# A minibinder along the edge of a Parvimonas protein

Let's begin with a leucine. It sat on a strand near the N terminus of our target, a DUF951 domain-containing protein from Parvimonas, and side chains from the helices, a loop and the strand of a 79-residue minibinder all gathered around it.

Here is the target: MVIKLYKYQVSDIVVLKKEHPCGTNRWQILRTGIDIKLKCLGCEREVWVKRIDFEKRLRKVEIDGKLYKVANL

And here is the starting binder: MSARELRRLLEEIFRHISLDEQEDFFMDIADDPEDARRVRSYFRDLRRGRISSADASPFLFRVMLENPERVRRYVIIVN

A model of the two together, with the target as the first chain:
């Protein structure tokens, strides 16, 4: 079992709680800041999400092809 | 982030995260060069067993409170 502090950043692939209509819930982070810009990897749609909403919906992060579960605090 | 959420995060960090990773995190979020220097000193003392996490907690918590936007860049992940 590996537990790590991870700084999410541009290009990370993440899994969010709610699935996109295209049948995937994998998103790529395009920008980070006050808001987070995400691209759906199923349909290529780009959206802005408020940081607080992103934090609530974030479930997993893919790092070097490995999927890690985000611990809720 | 609320102070309560920051305290919980700090407790999870102390409990689960290696001293090397903890130091990297606090070095990244400390904006003030003097605080960064103190982070190094506290982690040196922690590694040597001269102080406990409880001894370092008031200072490290203050660093988090002063830098909430930098703290928000981080999540705890498990494999």
């Amino acid at each position: 079992m590996v537990i790590k502090l991870y700084k999410y950043q541009v290009s990370d692939i993440v899994v969010l709680k709610k699935e996109h209509p295209c049948g995937t819930n994998r998103w790529q982070i395009l920008r980070t800041g006050i808001d987070i810009k995400l691209k759906c990897l199923g349909c290529e749609r780009e959206v802005w999400v408020k940081r607080i909403d992103f934090e609530k919906r974030l479930r997993k992060v893919e790092i070097d092809g490995k999927l890690y579960k985000v611990a809720n605090l | 982030m609320s102070a309560r959420e920051l305290r919980r995060l700090l407790e999870e960090i102390f409990r689960h995260i290696s001293l090397d990773e903890q130091e990297d995190f606090f070095m990244d979020i400390a904006d003030d060069p003097e605080d960064a220097r103190r982070v190094r000193s506290y982690f040196r003392d922690l590694r040597r067993g001269r102080i406990s996490s409880a001894d370092a907690s008031p200072f490290l918590f203050r660093v988090m409170l002063e830098n909430p936007e930098r703290v928000r860049r981080y999540v705890i992940i498990v494999n």

The structures and binding outcomes I'll describe were all predictions, with no affinity measurements behind them.

That leucine was target L5, and its binder neighbours were I13, I17, F25 and Y74. The binder's C-terminal strand lay between two stretches of the target, making backbone hydrogen bonds to K4 and Y6 on one side and to K69 and A71 on the other. A script chose the mutations, and each design was built from the running best and compared with it.

## Along the binder's strand

We start with H16M/I76D, whose predicted effect was strongly negative. Binder H16, in the first helix, had rested against target I3, while I76, on the strand, had touched target A71 and L73 and shared a backbone hydrogen bond with A71. The mutant could not be placed reliably on the target. Putting a charged aspartate among nonpolar neighbours seems the likelier cause, although the two mutations were not separated.

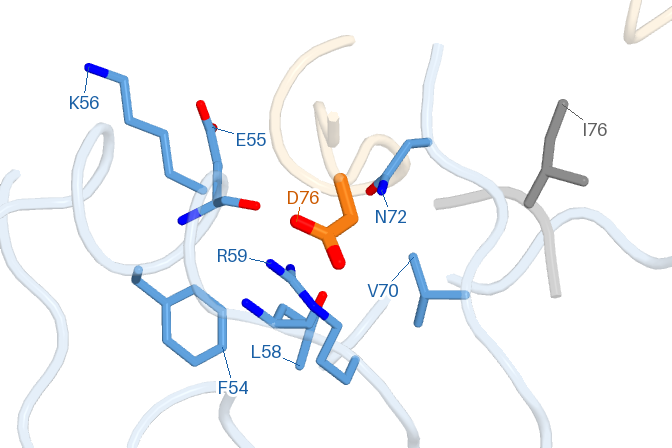
I76D is laid onto the earlier design's pose, with the old side chain gray, the new one orange, and target residues including L58, V70 and N72 blue. These views use one predicted model apiece and draw its polar contacts as dashes; the discussion ignores those that don't recur across predictions.

With Y74R alone, the modelled interface deteriorated. The tyrosine at the start of the binder's strand had lain against target L5, Y6 and K7, and with arginine the binding arrangement became uncertain. I would infer that losing a broad ring, and bringing a positive charge near a lysine, suited this patch poorly.

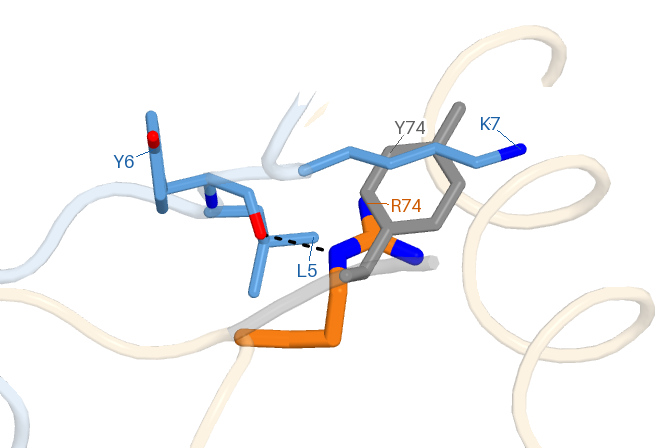
Y74R is shown beside target L5, Y6 and K7.

Next came R73V/Y74G, and the deterioration in the model was severe. Binder R73, in the helix just before the strand, had touched target K7 despite their like charges, and its backbone had bonded to target Y8. No dependable pose emerged afterwards. Glycine removed the whole side chain at 74 and generally favors strands poorly, which could explain the result, though the valine may have contributed.

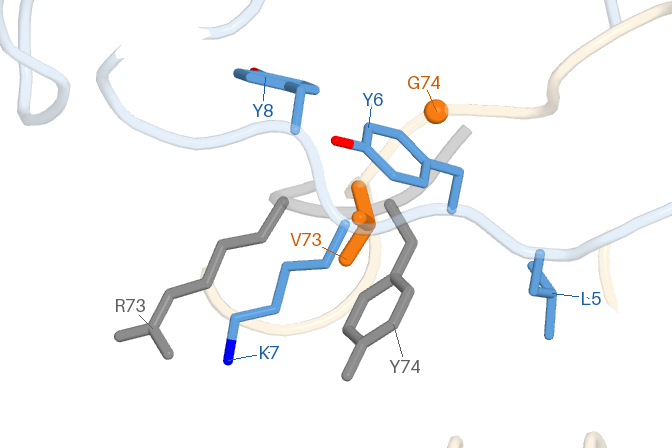
R73V/Y74G is overlaid on the earlier design's pose, near target L5, Y6, K7 and Y8.

N79Y, at the binder's very end, had an essentially neutral predicted effect. Like asparagine, tyrosine made a backbone hydrogen bond with target V2 and touched target Y68, and it added packing against V2 and K4. Elsewhere, binder I76 picked up target I3, while binder V78 lost its packing with I3 and K69. The gains and losses may have cancelled, and the starting design remained the running best.

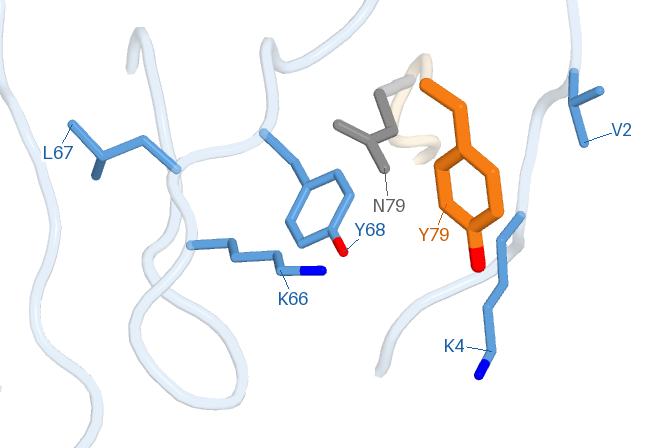
N79Y appears with target V2, K4 and Y68 among the surrounding residues.

The pair Y74M/N79W made the modelled interface deteriorate sharply. The original residues had met target L5, Y6 and K7 at one end of the strand and V2 and Y68 at the other, but the new complex was too uncertain to read. A flexible methionine may have been a poor substitute for a flat ring, though I can't separate that from the bulky tryptophan.

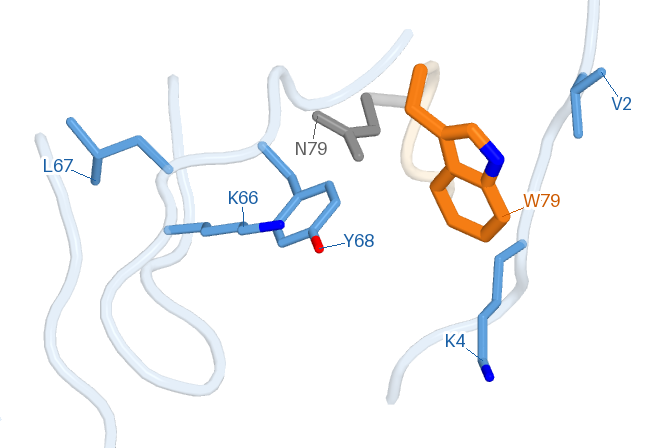
N79W is drawn with target V2, K4, K66, L67 and Y68.

For Y74Q, the predicted effect was strongly negative. Tyrosine's contacts with target L5, Y6 and K7 gave way to a model with no trustworthy placement. Notice that glutamine is uncharged, so repulsion from K7 could not be the whole story at this position. What the replacements so far shared was the loss of an aromatic surface.

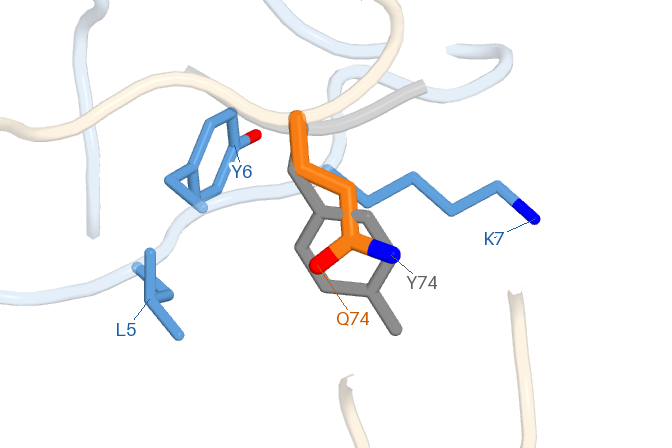
Y74Q is seen against target L5, Y6 and K7.

D28F/V78M brought a large deterioration in the modelled interface. Binder D28, in the second helix, had formed a salt bridge with target K7. V78, on the strand, had touched target I3 and K69 and bonded to the backbone of K69. Phenylalanine cannot make that salt bridge, and methionine lacks the branched shape that suits valine to strands. Either might have mattered, and there was no reliable structure to decide between them.

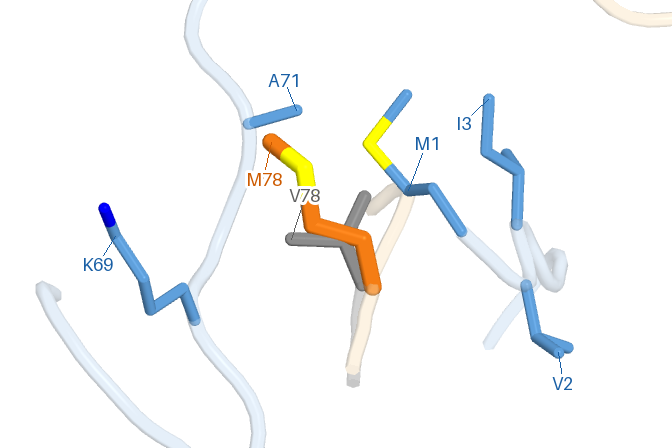
V78M is shown among target M1, V2, I3, K69 and A71.

## The second helix and the end of the strand

With E21N/N79Q, the modelled interface improved. Binder E21, in the second helix, had only grazed target I3 and K4. Asparagine there made a hydrogen bond to the backbone of target L5 and also packed against that leucine. At the terminus, glutamine simply kept the backbone bond to target V2 and the contact with Y68.

The contacts therefore point toward position 21, where a neutral amide can donate a hydrogen bond as well as accept one. That remains an inference, since neither mutation was tried alone. Both went forward in the new running best.

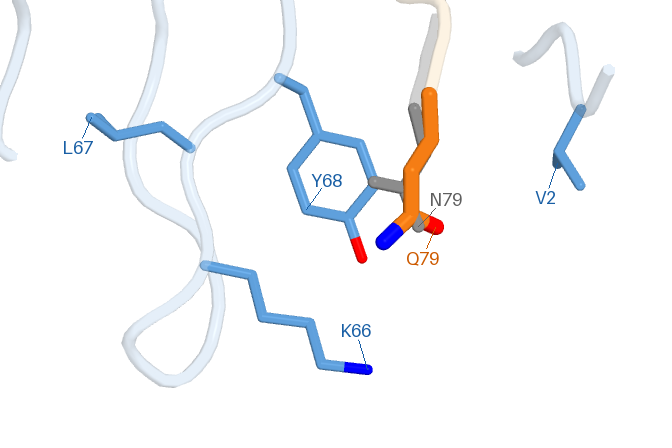
N79Q is pictured with target V2, K66, L67 and Y68.

On that background, I76E/Q79W had a heavily negative predicted effect. Binder I76 had been nestled against target L5, A71 and L73, and Q79 had met V2 and Y68. The variant found no convincing pose. An acid in nonpolar surroundings was again a plausible cause, but tryptophan at 79 had also appeared in an earlier losing pair, so the blame stayed unresolved.

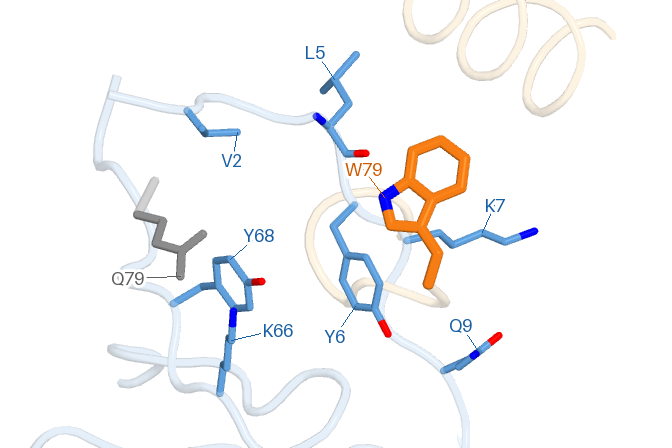
Q79W is superimposed on the earlier design's pose, with target residues including V2, K66 and Y68.

I77Y changed a single strand residue, and the modelled interface deteriorated greatly. Isoleucine had bonded to the backbone of target K4 and packed against K4, Y6 and Y68. Tyrosine kept all of that and reached target L5, V61 and I63 as well, and further contacts appeared at binder R72, V75 and I76. However, binder N21 lost both its hydrogen bond and its packing with target L5, and V78 lost target I3. Perhaps accommodating the larger ring shifted the binder. A side chain could evidently touch more of the target and still leave the design worse off.

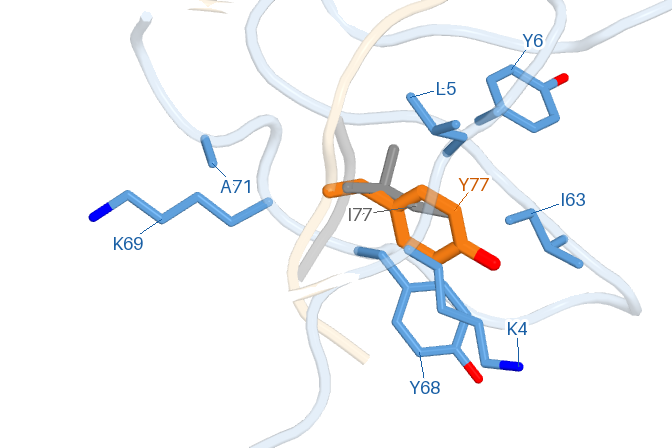
I77Y is surrounded by target residues including K4, L5, Y6, I63 and Y68.

## Where the first helix and the strand shared a surface

The predicted effect of H16V/Y74W was positive. Valine touched target I3, as histidine had, and tryptophan covered the same L5, Y6 and K7 as tyrosine. Nearby, binder D28 gained packing with target K7 and binder R72 with target E55, while V78 lost packing with I3 and K69. A larger aromatic face would fit what we had seen at 74, but the valine might deserve some or all of the credit. The running best took on both mutations.

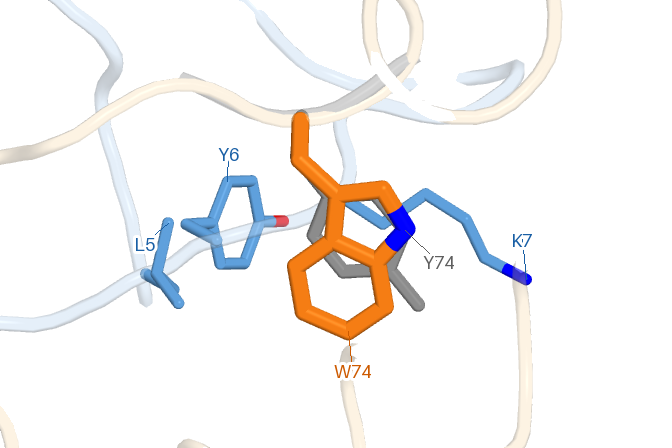
Y74W is displayed next to target L5, Y6 and K7.

Then came I76F, and the modelled interface improved. Phenylalanine retained the backbone bond with target A71 and the contacts with L5 and L73, while exchanging packing against A71 for packing against I3. Binder Q79 also gained target K4, and binder E12 slipped away from L73. The ring seems to have spanned the nonpolar side chains from both ends of the target chain more effectively, which would also fit the poor showing of the designs with acids here. F76 was carried forward.

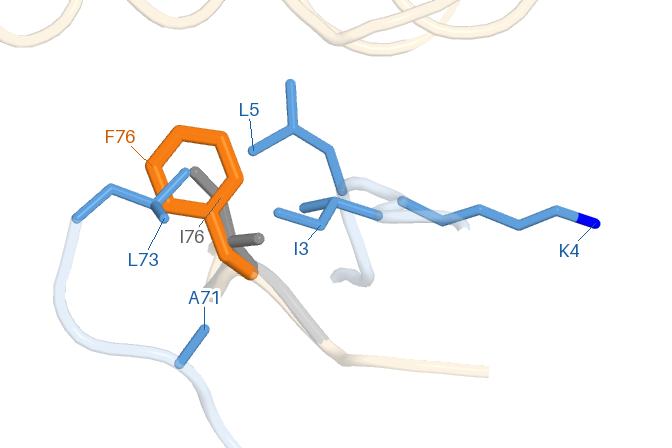
I76F is shown amid target I3, K4, L5, A71 and L73.

I17V, in the loop after the first helix, left the modelled interface about as good as before. Isoleucine had reached target I3, K4 and L5, whereas the shorter valine reached only L5. Binder E12 regained target L73 and V78 regained I3, possibly making up the difference. The running best kept isoleucine.

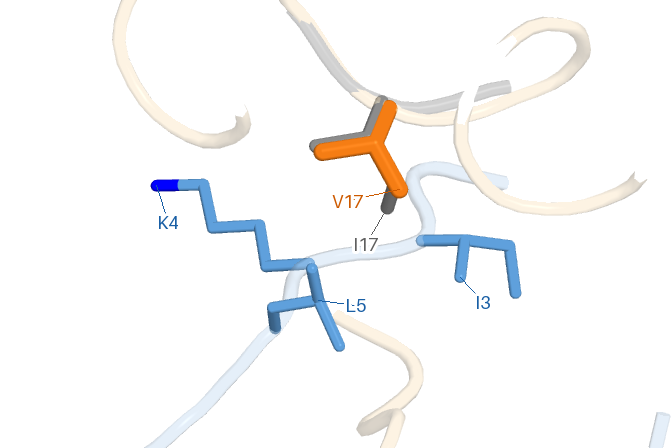
I17V is drawn beside target I3, K4 and L5.

For E12V, in the first helix, the predicted effect was positive. The glutamate had by now been making only glancing contact with target L73, and valine packed against it properly. A compact nonpolar side chain is a natural partner for leucine, and that probably explains the gain. This design became the running best.

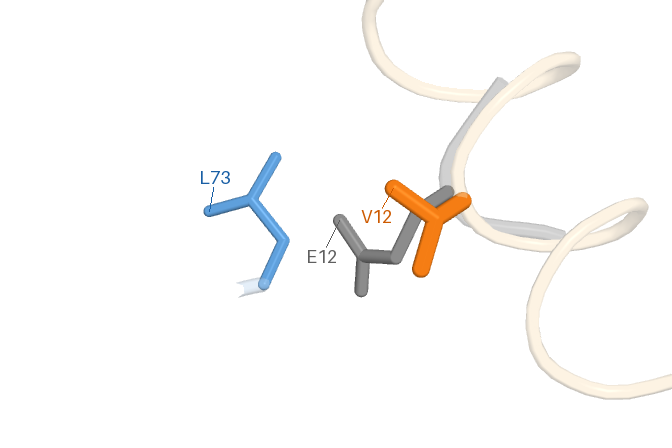
E12V is pictured with target L73.

## Around the binder's helices

V16E/R73P produced no appreciable predicted change. At 16, valine's packing against target I3 dwindled to a faint touch from glutamate. At 73, proline kept the backbone bond with target Y8 and the contact with K7, added packing against Y8, and removed the positive charge beside K7. A loss at one site may have offset a gain at the other, or both may have mattered little. Neither mutation was kept.

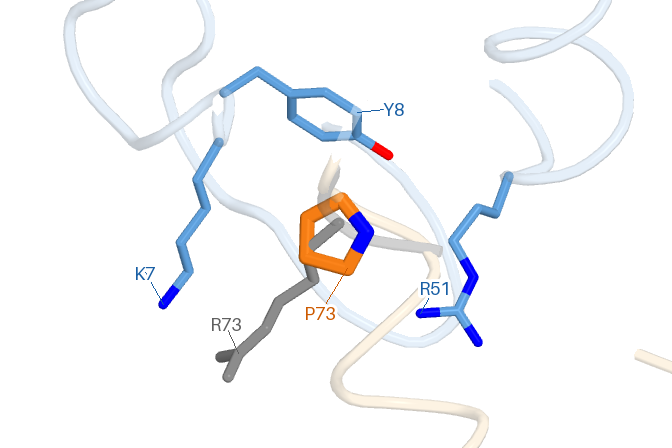
R73P appears alongside target K7, Y8 and R51.

I17V returned, now in the presence of V12, and its predicted effect was neutral. Valine again held on to target L5 while giving up I3 and K4. This time no compensating contacts appeared, which suggests that isoleucine's extra reach was worth little. The running best did not change.

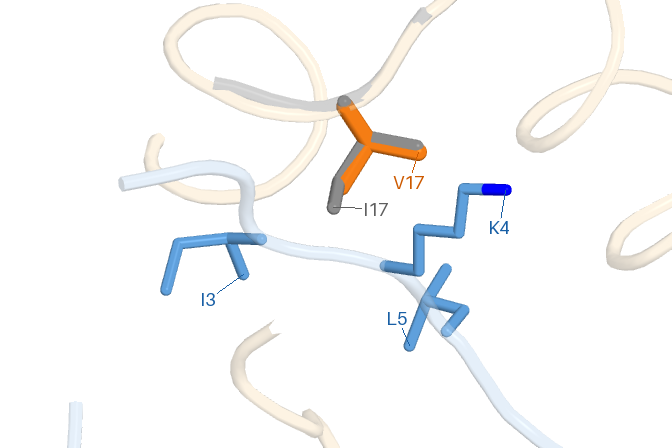
I17V is viewed with target I3, K4 and L5.

With F25M, in the second helix, the modelled interface held steady. Both side chains leaned on target L5, so nonpolar bulk apparently sufficed here without a ring. Compare that with position 74, which touched the same leucine yet seemed to need an aromatic residue. F25 stayed in place.

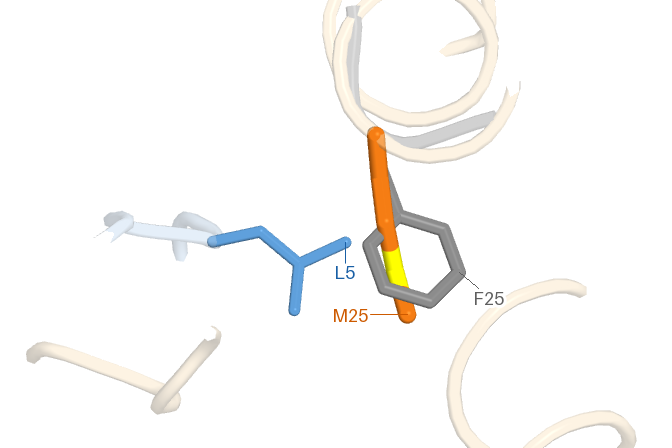
F25M is shown next to target L5.

E5R/L9M, both in the binder's first helix, made little predicted difference. Neither glutamate nor arginine at binder position 5 had a consistent target contact. Binder L9 had touched target L73 at the outset but had no stable partner by this stage, and methionine only brushed target L5. These positions were probably too peripheral for the changes to register, and the pair was not carried forward.

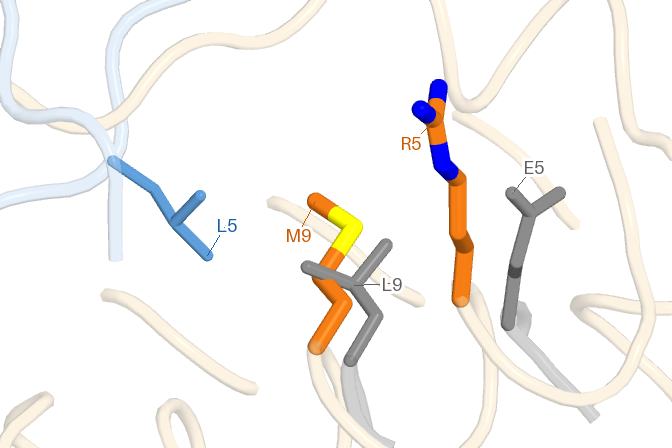
E5R/L9M on the binder is drawn with target L5.

## The whole interface

The overall best was the design that emerged from E12V. It carried E12V/H16V/E21N/Y74W/I76F/N79Q, and its modelled interface was confidently placed and greatly improved over the start.

Here is its sequence: MSARELRRLLEVIFRVISLDNQEDFFMDIADDPEDARRVRSYFRDLRRGRISSADASPFLFRVMLENPERVRRWVFIVQ

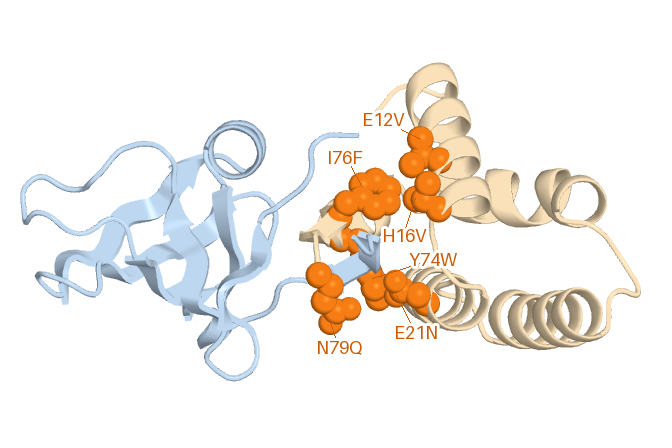
The whole final complex shows the target in pale blue and the binder in pale orange, with side chains that differ from the start as orange spheres.

So what did this target want? The predictions favored a binder segment, from R73 to Q79, whose backbone paired with both terminal regions of the target. Along it, they favored a broad aromatic at 74 over target L5, Y6 and K7, and a large nonpolar residue at 76, with phenylalanine the best of those tried against target I3, L5 and L73. At 77, they much preferred isoleucine to tyrosine.

Around that strand, the predictions favored valine at binder position 12 against target L73. The best design also kept nonpolar residues at 13, 17 and 25 around target L5, an asparagine at 21 bonded to its backbone, and an aspartate at 28 paired with target K7, although the separate worth of 13, 21 and 28 was never established. There was room for valine at 17, methionine at 25 and tyrosine at 79.

The clearest things to avoid, by these predictions, were losing the ring at 74 and putting tyrosine at 77. Acids at 76, tryptophan at 79 and D28F/V78M also deserve caution, with the reservation that each was seen only in a design with two mutations.